Researcher: The target is a C-C motif chemokine 17-like protein from Unidentata: MASLKTTLLMALILAVFYQQIEATCVTCPKECCFDVKKGLPIPRRNLDFYYKTSSECHLKAVVLVNKKGIPICANPQMSWVKKAMTVLPHKMNSS

The starting nanobody, numbered sequentially, is: QVQLQESGGGLVQPGGSLRLSCAASGSFDFIIREGWYRQAPGKQREQVATISSSGYTEYADSVKGRFTISRDNAKNTVYLQMNSLKPEDTAVYYCNALYVTRSGRSYDSWGQGTQVTVSS

Structure prediction before any mutation:
């Protein structure tokens, strides 16, 4: 019983150190999508291009980048997203 | 990784001008957005100007009409032209880039900062 509590404490300490390292990085990851946009479609004229998230990401999303340069995670199964992808440039990655 | 190098800071009198440069080097697939931020002593870092890959620009209200952000894609360099400088523009100025690697991962990269001091 004492070893289980010690193991949990060590795991929490490691998690805190891991967060500390990311908080001080010069180049910080902005990685996978964890959720997708809800609500009304974004007008296609407000979008610039799209790219697909890494194949390593759990959530298979597309990233729609608006004209202001703001990335927006979107569900590629939504009809409005599919339509946007037919007219927007696809920024290719080679992975 | 992308490395960002700022230059062009310095000491200038009120009403003067400076041009900051931020050169990007390293490996990336494409850049989503770039920008300039500043931090004065005892204050939080604030956005000054941003430019998207499509050329859309945004400015903080305090610098509109005085500062202009621009990009030279051939040199992978972003500029901040600062005109009509005021003492309250005194800060360390940092450049920032949001970019995507060939694996499809995105990252923020920051420069080391360049000091701008406006005093009479």
């Amino acid at each position: 019983m004492a070893s289980l509590k010690t193991t949990l404490l060590m795991a929490l300490i490691l998690a805190v150190f891991y967060q500390q390292i990311e908080a001080t990085c010069v180049t910080c990851p902005k990685e996978c999508c964890f959720d997708v946009k809800k609500g009304l479609p974004i007008p296609r004229r407000n979008l610039d291009f799209y790219y697909k998230t890494s194949s390593e990401c759990h959530l298979k999303a597309v990233v729609l980048v608006n004209k202001k340069g703001i990335p927006i995670c979107a569900n590629p199964q939504m009809s409005w997203v599919k339509k946007a992808m037919t007219v927007l440039p696809h920024k290719m990655n080679s992975s | 990784q992308v490395q960002l190098q700022e230059s062009g800071g310095g000491l200038v009198q009120p009403g003067g001008s400076l041009r900051l440069s931020c050169a990007a080097s390293g490996s990336f697939d494409f850049i989503i957005r770039e920008g300039w931020y500043r931090q004065a002593p005892g204050k939080q870092r604030e956005q000054v100007a941003t430019i998207s890959s499509s050329g859309y620009t945004e400015y903080a209200d305090s610098v509109k009409g005085r500062f202009t952000i621009s990009r030279d894609n051939a040199k992978n360099t972003v500029y901040l032209q600062m005109n009509s400088l005021k003492p309250e523009d005194t800060a360390v100025y940092y450049c920032n880039a949001l970019y995507v690697t060939r694996s499809g991962r995105s990252y923020d990269s920051w420069g080391q900062g360049t000091q701008v001091t406006v005093s009479s």

Modeller: All structures and binding effects here are computed, not measured, and may be mistaken.

Researcher: The first step swaps two binder residues, p.Ile32Tyr and p.Ser54Asn. In CDR1, Ile32 rests on target Tyr51, Val65 and Gly69; in CDR2, Ser54 hydrogen-bonds to the target's Lys67 backbone. What happens?

Modeller: The pair is expected to reduce affinity sharply, so the start remains the incumbent. No reliable pose emerges. Tyrosine may be too large for that hydrophobic patch, though either swap could be responsible.

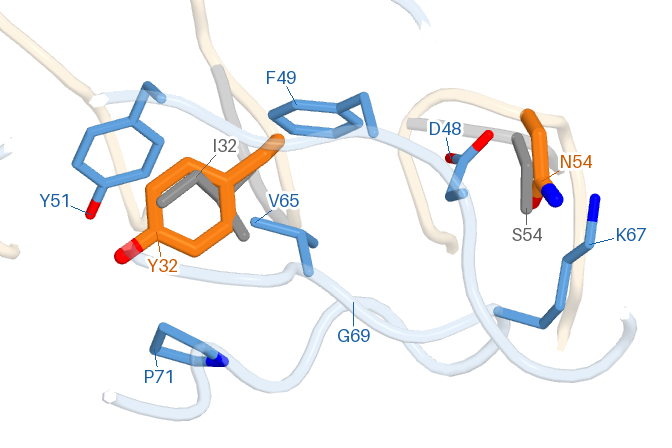
Swaps p.Ile32Tyr and p.Ser54Asn near target Tyr51, Val65 and Lys67, with old side chains gray, new ones orange and target residues blue. Each close-up shows one of several predicted models, with close polar atoms joined by dashes; the text counts only contacts that most of the models share.

Researcher: What about p.Ser52Ile with p.Ser109Asn? Ser52, in CDR2, bonds to the target's Lys67 backbone and touches its Lys68. Ser109, in CDR3, hydrogen-bonds to target Thr27.

Modeller: That variant is far less likely to bind, by the model, and its placement is uncertain. Branched isoleucine may crowd the target's Lys67 loop.

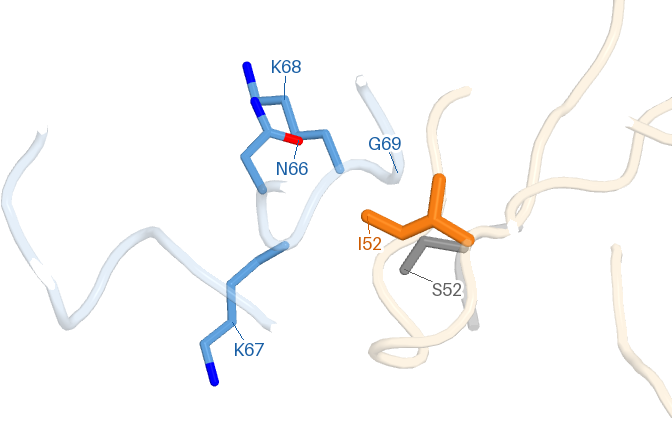
Swap p.Ser52Ile, overlaid on the earlier pose, beside target Lys67 and Lys68.

Researcher: And p.Arg33Pro with p.Asp108Gly? CDR1's Arg33 lies against target Gly69 and bonds to its backbone. CDR3's Asp108 pairs backbones with target Cys28 and forms a salt bridge with target Lys30.

Modeller: These are predicted to diminish binding greatly, leaving no dependable pose. Proline cannot donate arginine's hydrogen bond and glycine has no charge; both may also disturb the backbone.

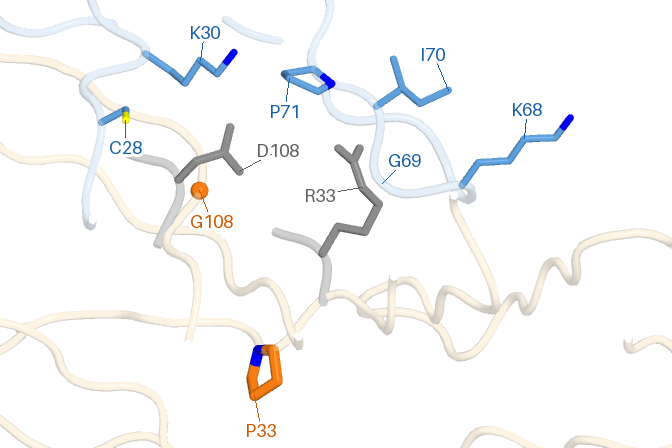
Swaps p.Arg33Pro and p.Asp108Gly, overlaid on the earlier pose, near target Gly69, Cys28 and Lys30.

Researcher: Next are p.Ser54Tyr and p.Tyr56Ala, both in CDR2. Ser54 has its bond to target Lys67, and Tyr56 lies against target Lys67 and Lys68.

Modeller: Expect them to reduce affinity heavily. The complex is unresolved, but aromatic rings suit the hydrocarbon stems of lysines, and alanine would give up that cover.

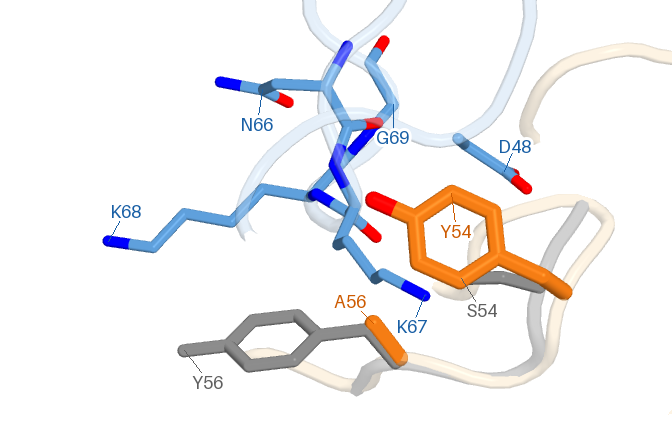
Swaps p.Ser54Tyr and p.Tyr56Ala, overlaid on the earlier pose, beside target Lys67 and Lys68.

Researcher: Suppose p.Ser54Tyr comes with p.Asp108Ala, changing the partners of target Lys67 and of target Cys28 and Lys30?

Modeller: By the model, this is also much less likely to bind, with no settled pose. Tyrosine at binder position 54 is the shared suspect, although it never appears alone.

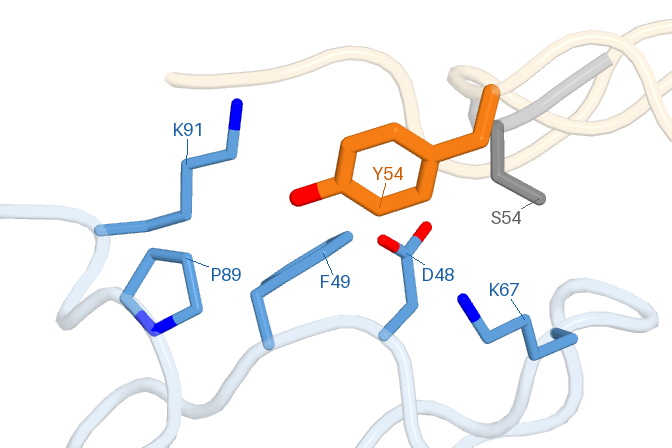
Swap p.Ser54Tyr, overlaid on the earlier pose, near target Asp48, Phe49 and Lys67.

Researcher: How about p.Ser52Pro with p.Ser54Asn? Both serines bond to the target's Lys67 backbone.

Modeller: Together they are predicted to diminish binding severely. No trustworthy arrangement appears. Proline could distort the CDR2 turn, and asparagine may not fit where serine does.

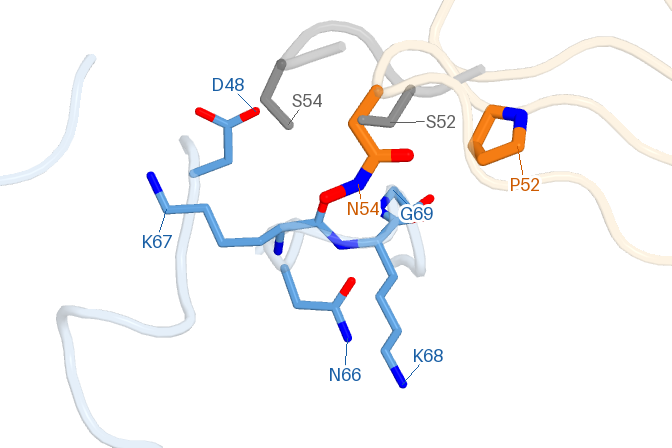
Swaps p.Ser52Pro and p.Ser54Asn near target Asp48, Lys67 and Lys68.

Researcher: In CDR3, take p.Thr101Tyr and p.Ser106Asp. Thr101 only grazes target Asn93. Ser106 touches target Lys30 and bonds to its backbone through both side chain and main chain.

Modeller: Affinity is expected to stay about level, so the incumbent stands. Tyr101 finds no lasting partner. Asp106 loses the side-chain bond but keeps the packing and backbone pairing, while binder Ser103 gains a backbone pairing with target Ser54. This stretch may depend mostly on its main chain.

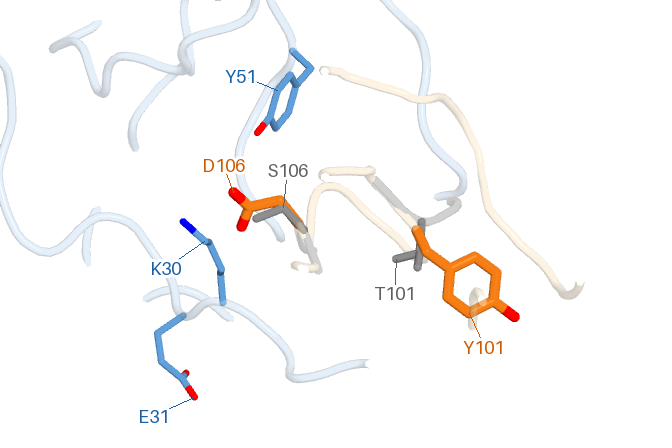
Swaps p.Thr101Tyr and p.Ser106Asp with target Lys30, Glu31 and Tyr51.

Researcher: What of p.Ser52Arg and p.Tyr99Val? Ser52 meets target Lys67 and Lys68, and CDR3's Tyr99 leans on target Thr27.

Modeller: The variant is far less likely to bind, by the model, and has no convincing pose. Arginine would bring bulk and positive charge next to two lysines.

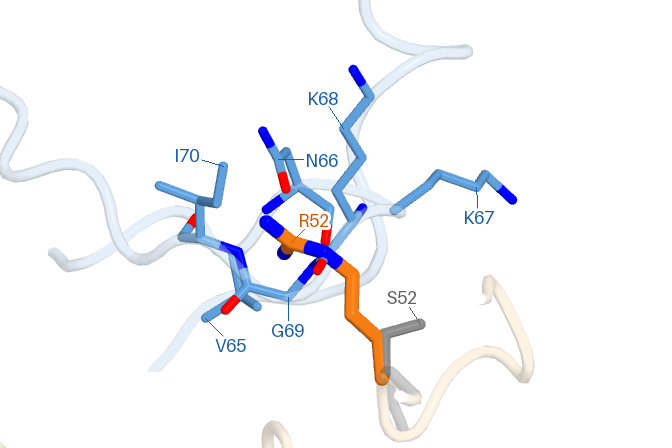
Swap p.Ser52Arg, overlaid on the earlier pose, beside target Lys67, Lys68 and Gly69.

Researcher: And p.Ser52Asn with p.Tyr99Phe, at those same contacts?

Modeller: They too are expected to reduce affinity steeply, with the placement unclear. Phenylalanine keeps the ring, so I suspect asparagine's extra size, though the lost tyrosine hydroxyl could matter.

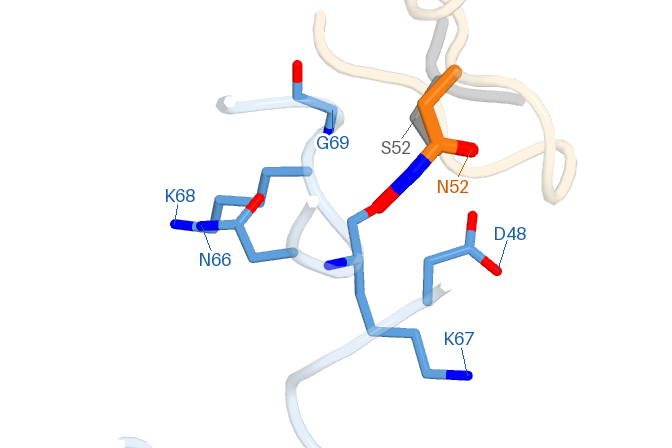
Swap p.Ser52Asn near target Asn66, Lys67 and Lys68.

Researcher: This step combines p.Phe30Trp and p.Tyr56Ala. CDR1's Phe30 sits against target Phe49, Tyr51 and Lys91; Tyr56 covers target Lys67 and Lys68.

Modeller: The combination is predicted to diminish binding drastically, and no firm pose results. Tryptophan may overfill the aromatic patch, but losing Tyr56 could be enough.

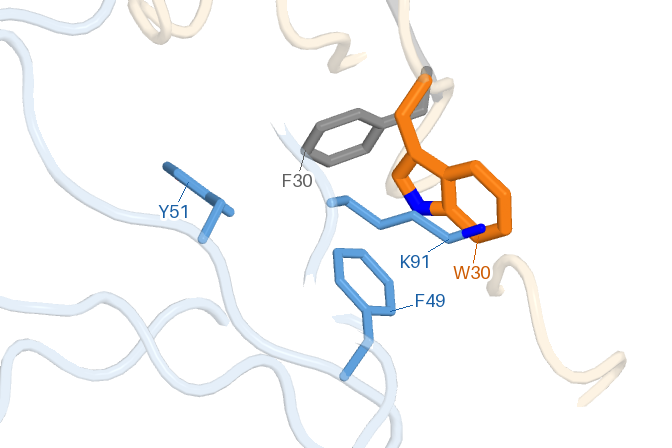
Swap p.Phe30Trp against target Phe49, Tyr51 and Lys91.

Researcher: Consider p.Ser52Ala with p.Tyr107Ile. Ser52 contacts target Lys67 and Lys68, while CDR3's Tyr107 spans target Thr27, Cys28 and Pro29.

Modeller: This pair is predicted to boost binding and becomes the incumbent. Ala52 still touches target Lys68, without the Lys67 bond, and Ile107 keeps only target Pro29. Binder Ser54 now packs against target Lys67, while binder Glu58 loses its salt bridge to target Lys68 and binder Leu98 leaves target Lys30. These contacts don't explain the gain, but they suggest position 52 needs smallness more than a hydrogen bond.

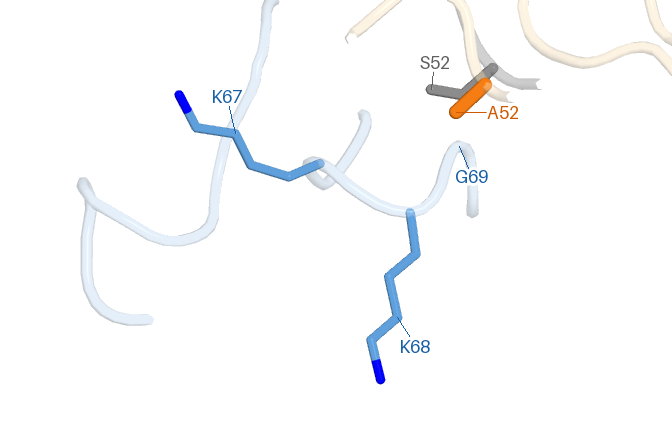
Swap p.Ser52Ala beside target Lys67, Lys68 and Gly69.

Researcher: On that design, what do p.Asp29Ala and p.Gly104Leu do? CDR1's Asp29 brushes target Met92. CDR3's Gly104 lightly skims target Glu31 and the stretch from Tyr51 to Ser54.

Modeller: They are expected to enhance affinity, and both carry forward. Ala29 settles against target Asn93, and Leu104 against target Ser54 and Asn93. The backbone of binder Ser54 also gains a bond to target Asp48. Leucine plausibly fills space that glycine leaves empty, though alanine may contribute.

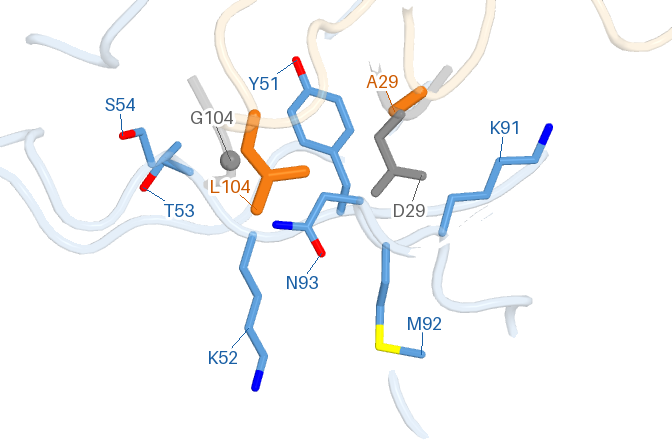
Swaps p.Asp29Ala and p.Gly104Leu near target Ser54, Met92 and Asn93.

Researcher: Then p.Ser53Ala with p.Asp108Asn? CDR2's Ser53 hydrogen-bonds to target Asp48, and Asp108 has no persistent target contact in this incumbent.

Modeller: The result is more likely to bind, by the model, and takes over as incumbent. Ala53 only brushes target Asp48 and Phe49, and Asn108 has no stable partner. Binder Arg33 gains packing on target Gly69, and binder Ser106 on target Pro29. The benefit may be indirect, since neither new side chain grips the target.

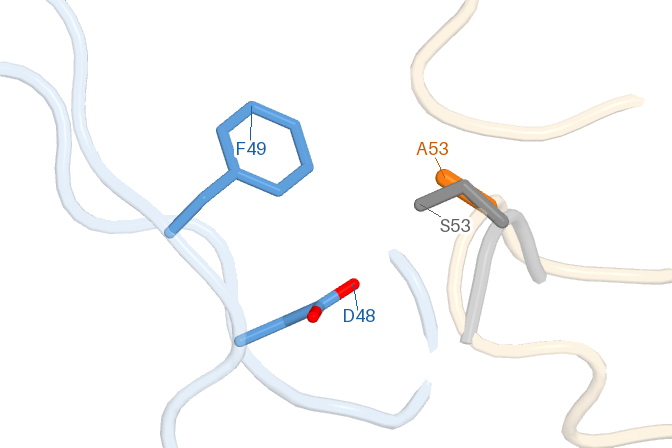
Swap p.Ser53Ala near target Asp48 and Phe49.

Researcher: What follows from p.Phe30Met and p.Leu104Lys? Phe30 contacts target Phe49, Tyr51 and Lys91. Leu104 touches target Ser54 and Asn93 and pairs backbones with that serine.

Modeller: They are predicted to diminish binding substantially, so the incumbent holds. Met30 keeps those partners and adds target Met92. Lys104 retains target Ser54 but trades Asn93 for Thr53 and Met92. Binder Ala29 and Val100 also reach target Met92, while binder Ala29 and Arg102 lose target Asn93, and binder Ser106 loses a bond to target Pro29. Losing the hold on Asn93, or the phenylalanine ring, may outweigh the new contacts.

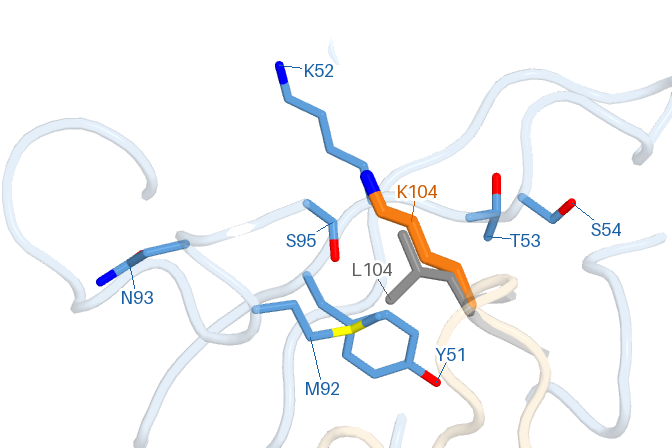
Swap p.Leu104Lys near target Thr53, Ser54, Met92 and Asn93.

Researcher: And p.Ser103Asn with p.Leu104Asn? Both CDR3 residues bond to target Ser54 through their backbones, and Leu104 packs against it and target Asn93.

Modeller: That is expected to reduce affinity markedly. Both backbone bonds survive, and Asn104 adds a bond to the target's Lys52 backbone, but leucine's packing disappears. A polar bond seems a poor substitute for nonpolar bulk here.

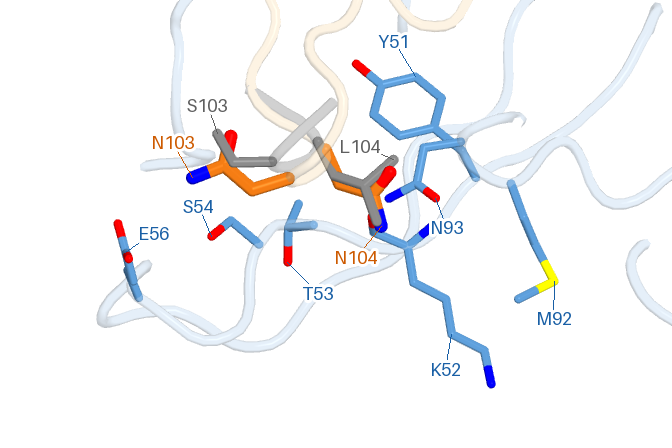
Swaps p.Ser103Asn and p.Leu104Asn near target Lys52, Ser54 and Asn93.

Researcher: How do p.Ala29Thr and p.Tyr56Asn fare? Ala29 touches target Asn93, with its backbone bonded to target Ser94. Tyr56 rests on target Lys68.

Modeller: By the model, they leave the nanobody much less likely to bind, with no credible pose. Removing the Tyr56 ring again accompanies a large loss, although threonine could also crowd the target's tail.

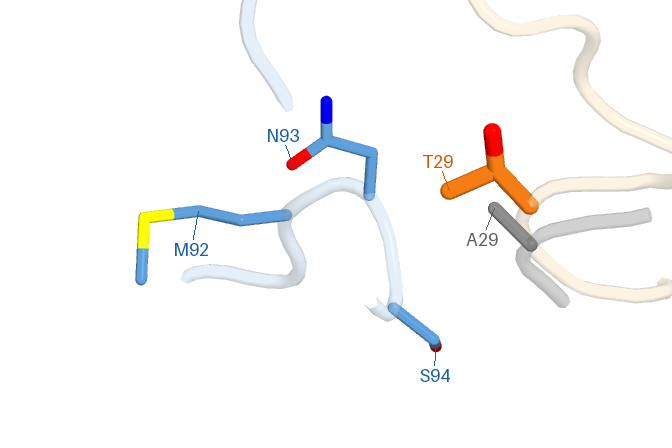
Swap p.Ala29Thr, overlaid on the earlier pose, near target Met92, Asn93 and Ser94.

Researcher: What about p.Ile32Met with p.Ala52Ile? Ile32 now contacts target Val65, Gly69 and Pro71, and Ala52 touches target Lys68.

Modeller: These are predicted to diminish binding strongly, and the pose is undetermined. That fits limited room at position 52, though flexible methionine may also fill Ile32's place poorly.

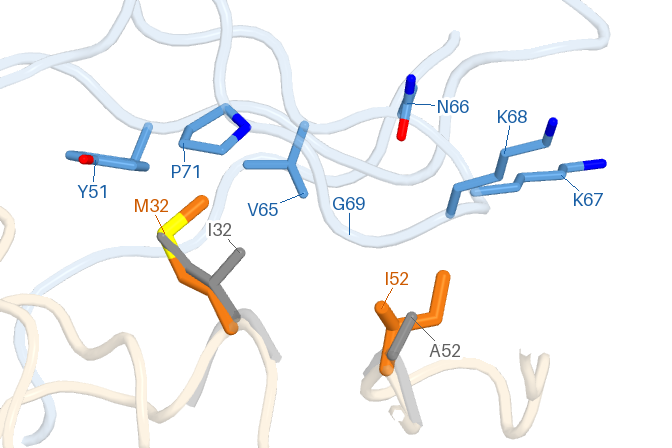
Swaps p.Ile32Met and p.Ala52Ile, overlaid on the earlier pose, near target Val65, Lys68, Gly69 and Pro71.

Researcher: Which design comes out best?

Modeller: The incumbent carrying p.Asp29Ala, p.Ser52Ala, p.Ser53Ala, p.Gly104Leu, p.Tyr107Ile and p.Asp108Asn. It is expected to enhance affinity greatly over the start, and its modelled interface is confident.

Its sequence is: QVQLQESGGGLVQPGGSLRLSCAASGSFAFIIREGWYRQAPGKQREQVATIAASGYTEYADSVKGRFTISRDNAKNTVYLQMNSLKPEDTAVYYCNALYVTRSLRSINSWGQGTQVTVSS

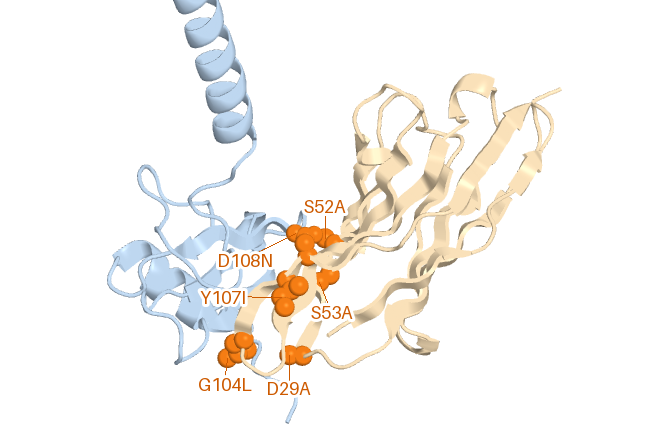
The final complex, with the target pale blue, the binder pale orange and side chains that differ from the start as orange spheres.

Researcher: So what does this target want from a binder?

Modeller: The predictions favor a hydrophobic center: binder Phe30 and Val100 on target Tyr51, with Phe30 also on Phe49, and binder Ile32 and Leu98 on target Pro71. Binder Arg33 holds the target's Gly69 backbone. At the target's Lys67 and Lys68, they favor small residues at binder positions 52 and 54 and a ring at 56; alanine suits 53.

Toward the target's Asn93, they favor alanine at binder position 29 and leucine at 104. CDR3 also supplies backbone bonds to target Ser54 and Glu31, and its Arg105 forms salt bridges with target Glu31 and Glu56.

The predictions argue against enlarging binder positions 52 or 54, removing the Tyr56 ring, replacing Phe30, Ile32 or Arg33, and putting polar or charged side chains at 104. Every swap comes paired with another, so each single-position preference is an inference.